The target is the bacterial small ribosomal subunit protein uS15.

Target sequence: MGLDTSTKKQIINDHKLNDSDTGSTEVQIAILTKRILGLTDHLIQHNHDEITRRGLLRLVSQRRKLLRYLKSENTQRYLSIIATLNLRK

Starting nanobody, numbered sequentially rather than by an antibody scheme: QVQLVESGGGLVQPGGSLRLSCAASRSISGFHYVGWYRQAPGKERESVASHIRGYSPKYADSVKGRFTISRDNAKNTVYLQMNSLKPEDTAVYYCTTIDLSTMRASWGQGTQVTVSS

Backbone model:
């Protein structure tokens, strides 16, 4: 029973449009992006570093979740952060 | 473990072009990162071009506007198009990847590019 998914999204979207933590979501994505890039560069040259590998997996998953959330809740803010961080849609 | 095989290197005159290929042993749509490094004699290995999944490609300043990284998912192949080649581009070029599901890096054995008259 997939109840009210579109209704729940609308309610969340309405509240999110007035949410002052809009910058918090974009800030989290920006921080994750910088860390992902740095860990990727490190791991290319240090393939044996299991701690970094696990960290990179976690960061990619976390950012994907935030980006997916932002895209579903506010397409314009999503497009803005994609452009600002030089990400692809 | 992903196997990477580079090809397309050779001797070319300044101003010439080459396209390097990197054949992967599994689907390249599953890579977090694909990139090219090069190492000239007596120098440290340097990143030339990189493409992290979900980002625009990035290039070393010395090759911007001349080199382009691309891919062909149907052929499981990553390319480096090198135009307006200079003697300074002489090096062994290595293909490298990071698998998305494991975040393990793989390196090819390299292909020699020599730019000289």
């Amino acid at each position: 029973m997939g109840l009210d998914t579109s209704t729940k999204k609308q309610i969340i979207n309405d509240h999110k449009l007035n949410d002052s933590d809009t910058g918090s979501t974009e800030v989290q994505i920006a921080i994750l992006t910088k860390r992902i890039l740095g860990l990727t560069d490190h791991l290319i040259q240090h393939n044996h570093d299991e701690i970094t590998r696990r960290g990179l997996l976690r960061l990619v998953s976390q950012r994907r979740k935030l980006l997916r959330y932002l895209k579903s809740e506010n397409t314009q803010r999503y497009l803005s952060i994609i452009a600002t961080l030089n990400l692809r849609k | 473990q992903v196997q990477l095989v580079e090809s397309g290197g050779g001797l070319v005159q300044p101003g010439g072009s080459l396209r390097l290929s990197c054949a992967a042993s599994r689907s390249i749509s599953g890579f977090h990162y694909v990139g090219w490094y090069r190492q000239a004699p007596g120098k440290e290995r340097e990143s030339v071009a990189s493409h992290i999944r979900g980002y625009s490609p990035k290039y070393a300043d010395s090759v911007k506007g001349r080199f382009t990284i691309s891919r062909d998912n149907a052929k499981n192949t990553v390319y480096l198009q090198m135009n307006s080649l200079k003697p300074e581009d002489t090096a062994v070029y290595y293909c490298t990847t990071i698998d998305l599901s494991t975040m393990r890096a793989s390196w090819g054995q390299g292909t020699q590019v020599t730019v000289s008259s």

All structures and binding effects here are model predictions, so experiments might show something different.

The predicted annotation for G54D/Y55W/A105V is affinity-enhancing. In CDR3, Val105 keeps the backbone hydrogen bond that alanine makes to target Asn47 and extends its packing to target Leu43 and Ile44. In CDR2, Trp55 still rests on target Thr33 and Leu37, but gives up the tyrosine's contact with Leu87 and hydrogen bond to Arg63. Asp54 retains the backbone hydrogen bond with target Arg88. The added hydrophobic packing is a plausible source of the gain, although no mutation is tested alone. This variant becomes the running best.

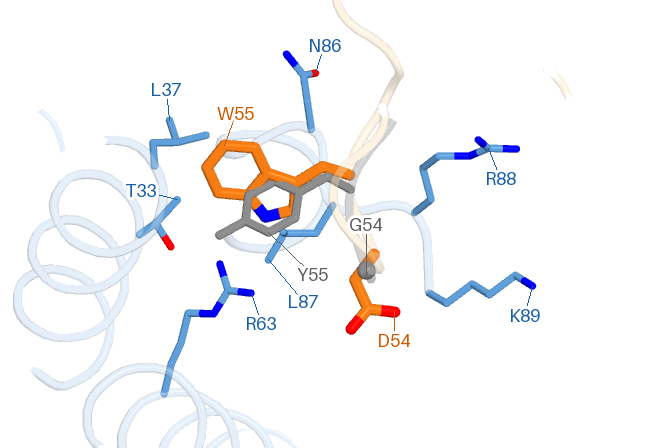
Y55W and G54D near target Thr33, Leu37, Arg63 and Arg88, with old side chains in gray, new ones in orange and target residues in blue. Here and below, any dashes link polar atoms that lie close in one sampled model; the discussion ignores those that don't recur across predictions.

Incorporating T96W/R104N is predicted to reduce affinity sharply. The variant has no reliable pose, so its contacts cannot be read. In CDR3, a bulky ring replaces Thr96, which only grazes target Ile44, and a short, neutral side chain replaces Arg104, which forms a salt bridge with target Glu50 and lies against target Arg53. Crowding, the missing charge or both could be responsible, and neither mutation is kept.

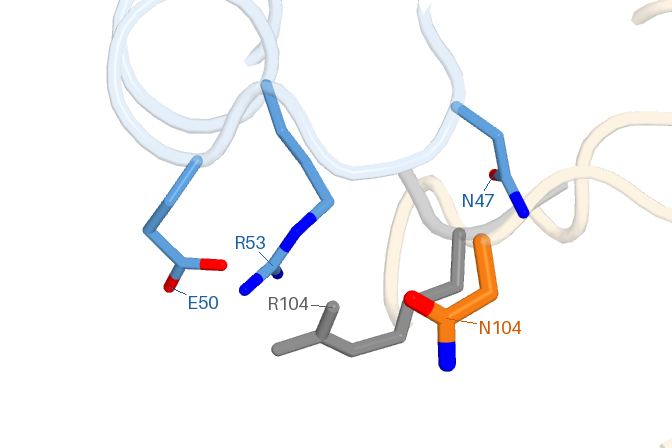
R104N beside target Asn47, Glu50 and Arg53.

Carrying T102Q, the binder is expected to bind much worse than the running best. Thr102 in CDR3 only brushes target Arg53 and Leu57, and the glutamine finds no lasting partner. Its neighbors suffer: binder Met103 leaves target Val60, and binder Arg104 loses its salt bridge with target Glu50. Position 102 thus seems to influence how the loop sits, and the threonine stays.

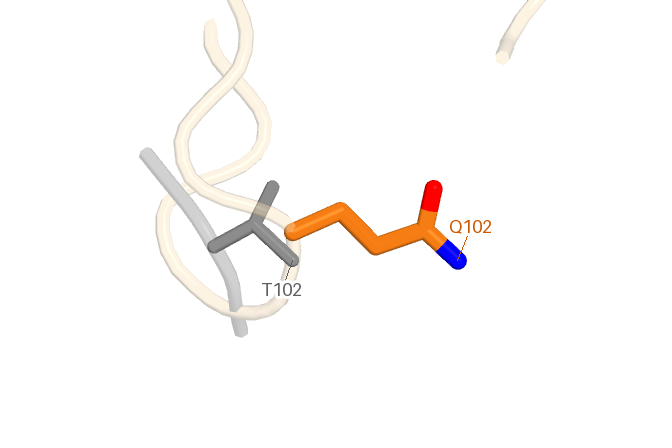
T102Q, with the old binder laid onto the new pose and no target residue near enough to draw.

With S56T/T102V/R104L, the modelled affinity for the target falls steeply. Thr56 in CDR2 preserves the backbone pairing with target Asn86 and adds packing and side-chain hydrogen bonding there. However, neither Val102 nor Leu104 holds onto the target, and leucine cannot pair with target Glu50. Binder Met103 slips off target Val60, and binder Val105 loses its hydrogen bond to target Asn47. The CDR3 losses probably outweigh the gains, and the variant is discarded.

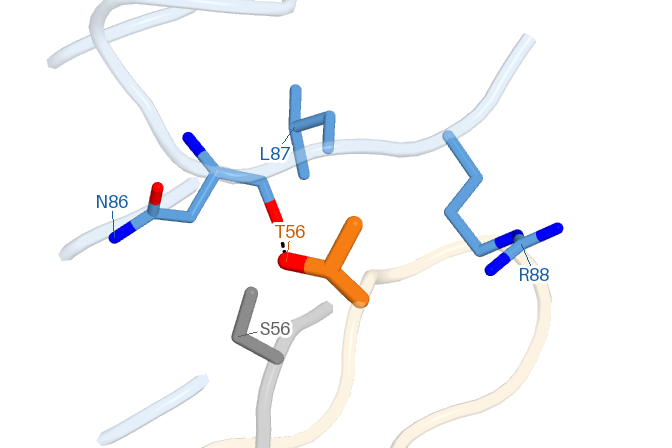
S56T beside target Asn86, Leu87 and Arg88.

For S56E, the predicted annotation is affinity-neutral. The backbone hydrogen bond between binder Ser56 and target Asn86 gives way to glancing contact with target Asn86 and Arg88. Glutamate forms no salt bridge with that arginine, and the lost bond appears to cost little. The running best is unchanged.

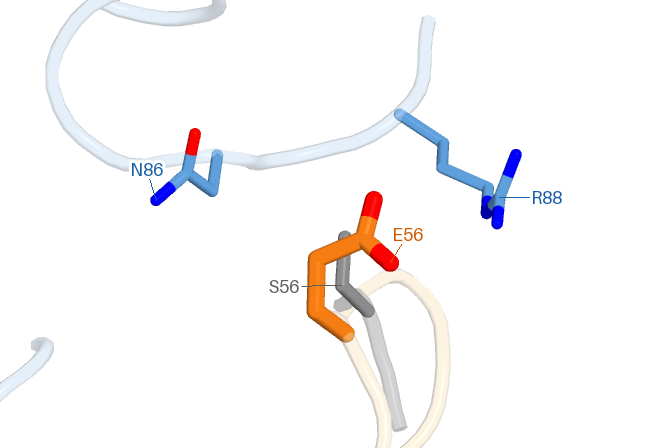
S56E near target Asn86 and Arg88.

Incorporating Y33M/I52Y/M103V is expected to reduce affinity greatly. No dependable pose emerges. All three original residues pack against the target: Tyr33 in CDR1 on Thr40 and Ile44, Ile52 in CDR2 on Thr40, and Met103 on Arg53, Leu56, Leu57 and Val60. A short, branched valine is unlikely to span the methionine's patch, but the effects cannot be separated. All three are left as they were.

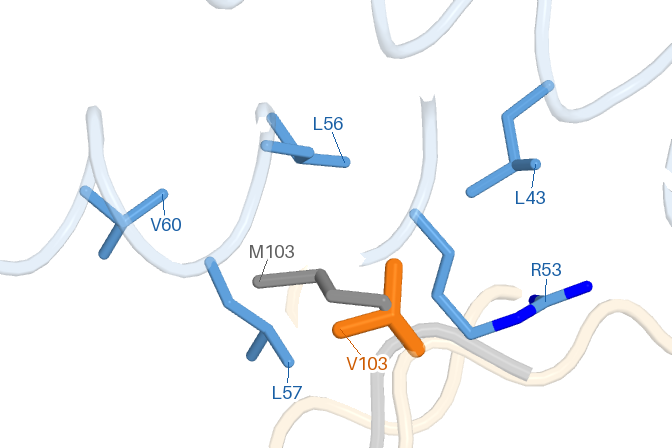
M103V beside target Leu43, Arg53, Leu56, Leu57 and Val60.

Carrying T102Y, the binder is predicted to bind far worse than the running best. An aromatic ring replaces the small threonine at the edge of target Arg53 and Leu57, and the complex no longer settles into a trustworthy pose. A disturbed CDR3 is possible, though there are no contacts to confirm it. The mutation is dropped.

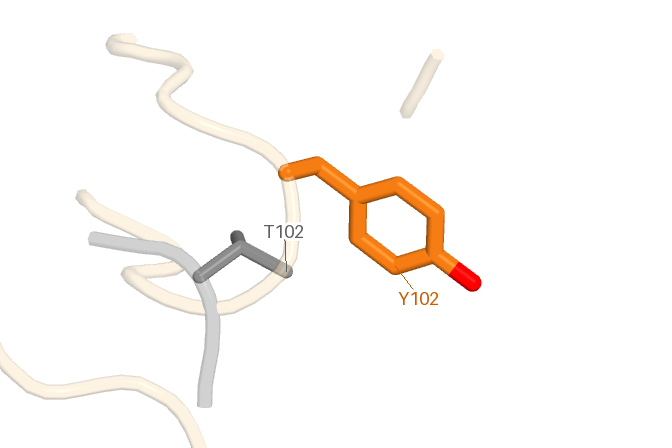
T102Y, with no target residue within drawing range.

With T102R, the computed affinity falls markedly. The arginine makes no stable contact, and binder Met103 comes away from target Leu56, Leu57 and Val60. Binder Leu100 takes over the two leucines and binder Ile98 reaches target Leu43, but this rearrangement seems a poor substitute for the methionine. Thr102 is again retained.

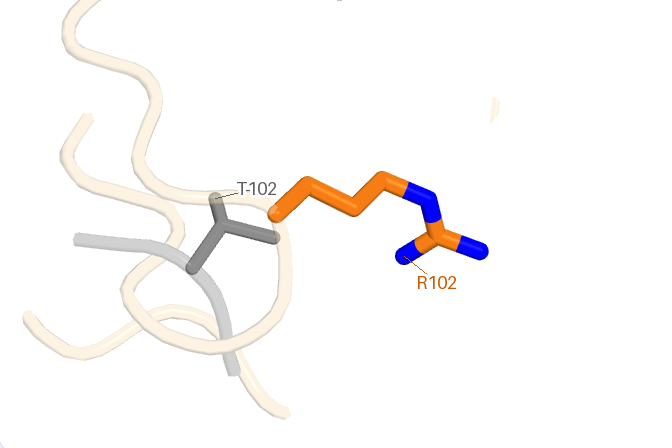
T102R, with no target residue close enough to be shown.

The computed annotation for D54E/T102E/R104M is strongly affinity-reducing. The pose is too uncertain to assign contacts. The variant lengthens the acid at position 54, whose backbone pairs with target Arg88, puts a negative charge at 102 and removes the positive charge facing target Glu50. Any of these could contribute, and none is carried forward.

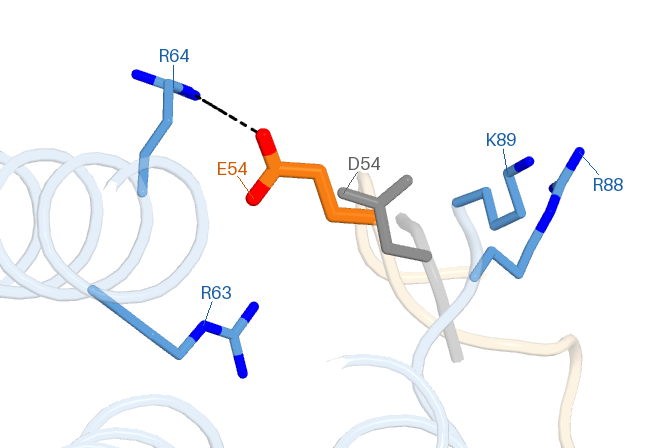
D54E near target Arg63, Arg64, Arg88 and Lys89.

Incorporating H32F/T102Q is predicted to boost affinity. His32 in CDR1 packs against and hydrogen-bonds to target Thr40, whereas Phe32 trades that bond for a broader, largely hydrophobic seat on target Ile36, Thr40, Leu56 and Val60. The backbone hydrogen bond to target Arg53 passes from binder Met103 to Gln102, and binder Val105 loses its bond to target Asn47. Since T102Q alone is strongly unfavorable in the same background, the comparison points to Phe32, whose ring probably suits this nonpolar helical surface better. Both mutations enter the running best.

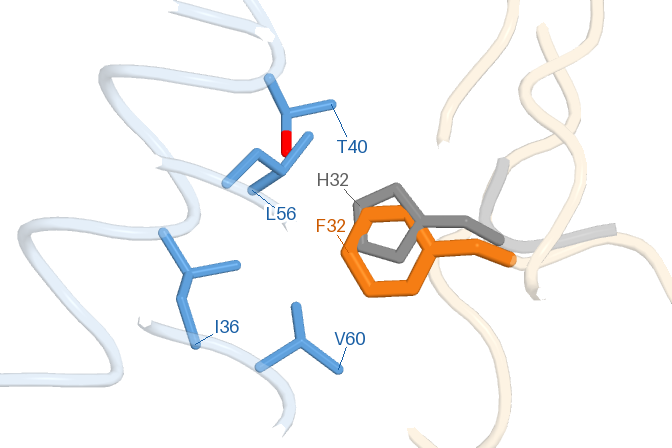
H32F against target Ile36, Thr40, Leu56 and Val60.

Carrying V105Y, the binder is modelled to bind much worse than the running best. Tyrosine keeps the valine's contacts with target Leu43 and Asn47, but exchanges Ile44 for Arg53. Binder Leu100 shifts onto target Arg53 and Leu56, while binder Phe32 loses target Ile36. The ring seems too large to fit without displacing other parts of the interface, so Val105 stays.

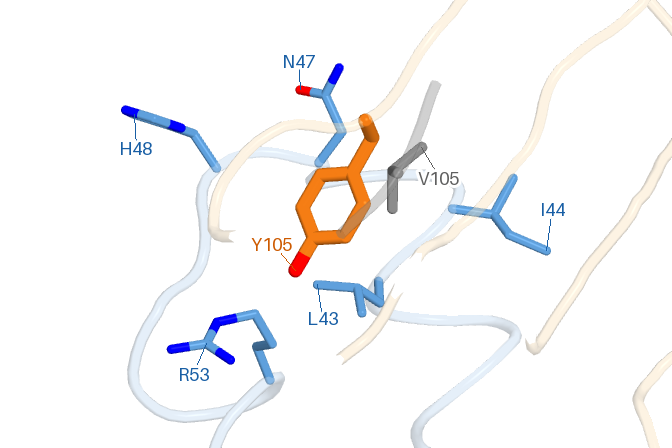
V105Y among target Leu43, Ile44, Asn47, His48 and Arg53.

With R53E in CDR2, the predicted affinity rises. The binder's own Arg53 has no persistent contact, but the glutamate forms a salt bridge with target Arg64. Nearby, binder Ser56 gains packing on target Asn86, and binder Lys58 on target Leu37. The reversed charge plausibly turns an unhelpful cation into a partner for this basic region. The variant is the new running best.

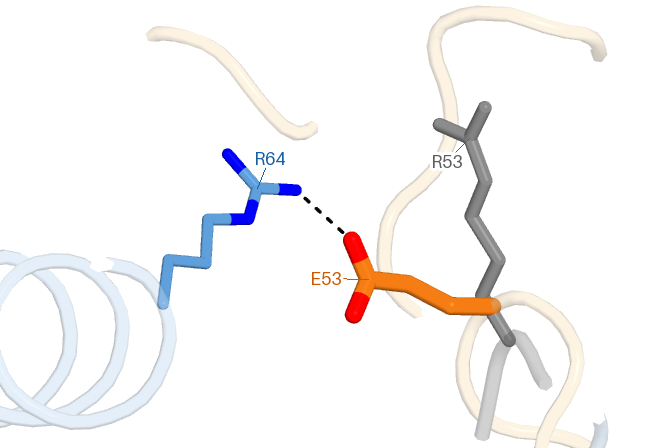
R53E in the binder, beside target Arg64.

For I98Y, the modelled annotation is strongly affinity-reducing. Ile98 in CDR3 rests on target Ile44, while the tyrosine reaches instead to target Leu43 and Leu56. Binder Met103 loses target Leu56 and Val60, and binder Gln102 loses its hydrogen bond to target Arg53. The ring appears to compete with the methionine for space, and new contacts elsewhere do not compensate. Ile98 is kept.

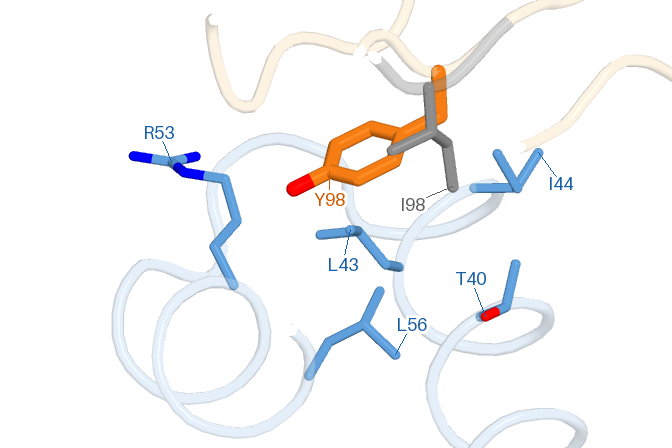
I98Y among target Thr40, Leu43, Ile44, Arg53 and Leu56.

Incorporating S56E into the current running best is not expected to alter affinity appreciably. This time the glutamate keeps the backbone pairing and packing with target Asn86. The serine's side-chain hydrogen bond to that residue disappears, as does the contact of binder Lys58 with target Leu37. Neither seems essential, but with no clear gain, Ser56 remains.

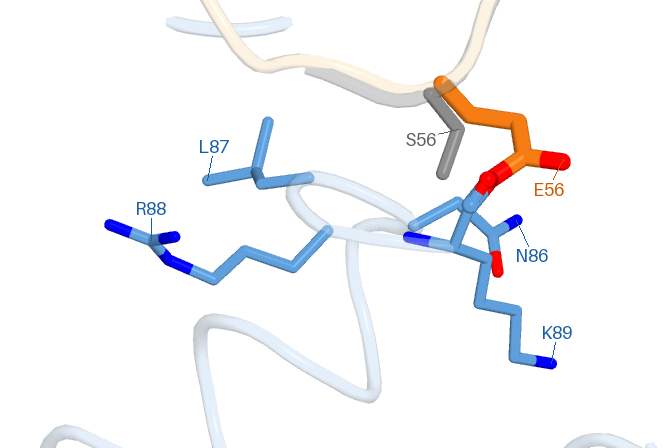
S56E beside target Asn86, Leu87, Arg88 and Lys89.

Carrying S56G/K58E/R104D, the binder is predicted to bind far more weakly than the running best. Gly56 retains only the backbone bond with target Asn86, and Glu58 hardly reaches target Leu37, on which the lysine packs. Asp104 makes no lasting contact and would be expected to repel target Glu50. Binder Phe32 and Met103 also lose part of their packing. The charge reversal at 104 is a likely but unisolated cause, and the variant is set aside.

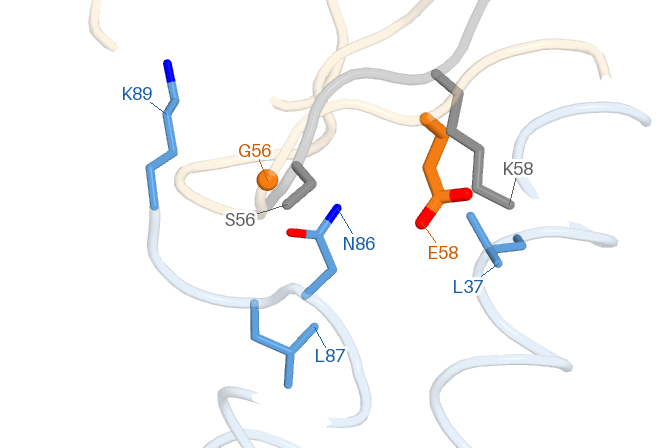
S56G and K58E near target Leu37, Asn86, Leu87 and Lys89.

With S56T/I98T/R104G, the computed affinity drops substantially. Thr56 keeps side-chain contact with target Asn86 but loses the backbone pairing. The smaller, more polar Thr98 only skims target Leu43 and Ile44, and Gly104 has no side chain to bridge to target Glu50. Binder Leu100 moves onto target Arg53, Leu56 and Leu57, again suggesting a reseated CDR3. None of these mutations is retained.

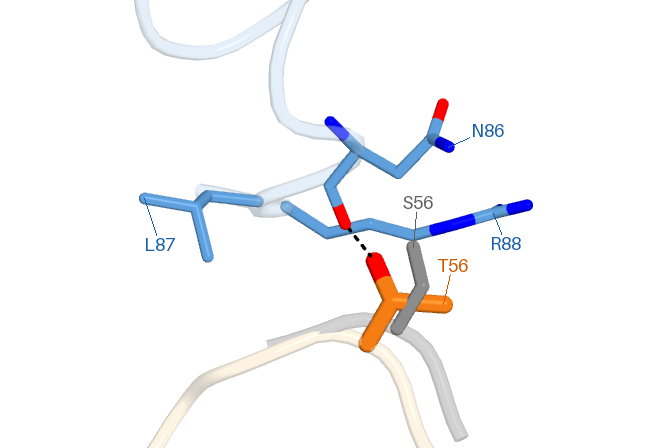
S56T next to target Asn86, Leu87 and Arg88.

The predicted annotation for L100G is affinity-enhancing. Leu100 in CDR3 packs on target Arg64, whereas glycine makes no regular contact, and binder Lys58 and Thr96 also lose their packing. The contacts therefore do not explain the gain. Glycine may ease the loop's conformation or remove a side chain that competes for the patch held by binder Met103. This variant becomes the running best.

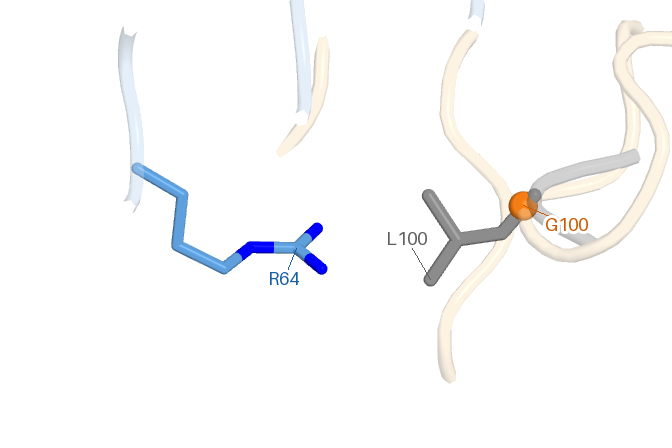
L100G near target Arg64.

Incorporating D54W is predicted to reduce affinity. Asp54 has no stable contact at this stage, while Trp54 restores the backbone hydrogen bond with target Arg88 without packing its ring. The contacts alone do not account for the decline, which may reflect an exposed hydrophobic group or the loss of negative charge near the target's basic C-terminus. Asp54 is kept.

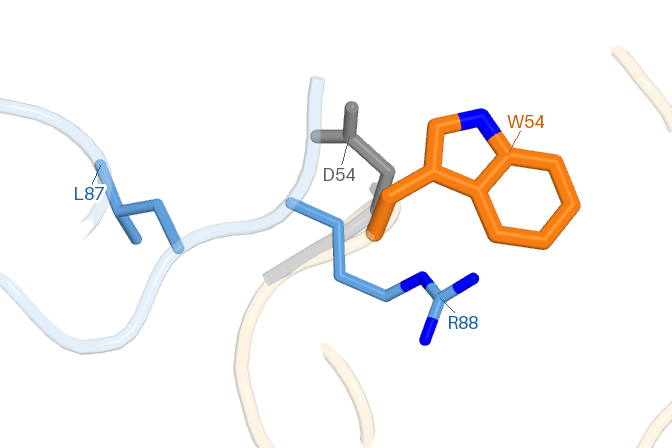
D54W beside target Leu87 and Arg88.

The best design overall carries H32F/R53E/G54D/Y55W/L100G/T102Q/A105V. Its interface is modelled with confidence, and it is predicted to bind far better than the starting nanobody.

Final sequence: QVQLVESGGGLVQPGGSLRLSCAASRSISGFFYVGWYRQAPGKERESVASHIEDWSPKYADSVKGRFTISRDNAKNTVYLQMNSLKPEDTAVYYCTTIDGSQMRVSWGQGTQVTVSS

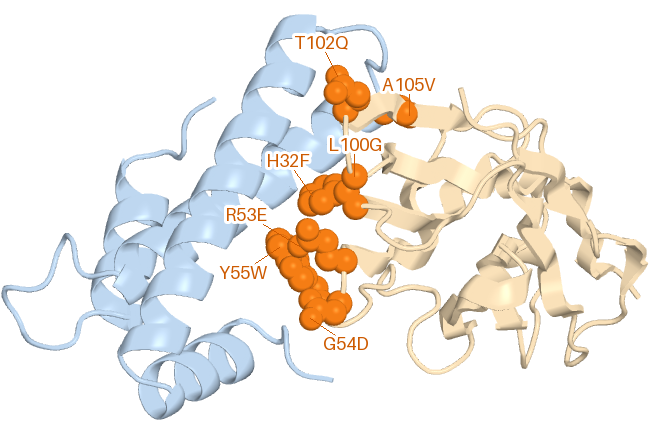
The final complex, with the target in pale blue, the binder in pale orange and side chains that differ from the start as orange spheres.

Taken together, the predictions favor a binder that covers the target's helical face with well-fitted hydrophobic side chains. Binder Phe32 and Met103 share the patch formed by target Ile36, Thr40, Leu56, Leu57 and Val60, which suits an aromatic ring at 32 and a long, flexible side chain at 103. Target Ile44 is surrounded by binder Tyr33, Tyr37, Ile98, Val105 and Trp107, with compact aliphatic residues preferred at 98 and 105. Binder Trp55 covers target Thr33, Leu37 and Arg63.

Around this core, the predictions favor complementary charge: an acid at binder position 53 for target Arg64 and, probably, arginine at 104 for target Glu50. Every variant lacking Arg104 fares far worse, although each also carries other mutations. Aspartate is preferred to tryptophan at 54 and glycine to leucine at 100, while 56 accepts serine or glutamate.

The changes to avoid are tyrosine at 98 or 105 and mutations that pull Met103 off its patch. Position 102 also calls for caution, since every replacement in the His32 background is predicted to be costly and glutamine is accepted only alongside Phe32.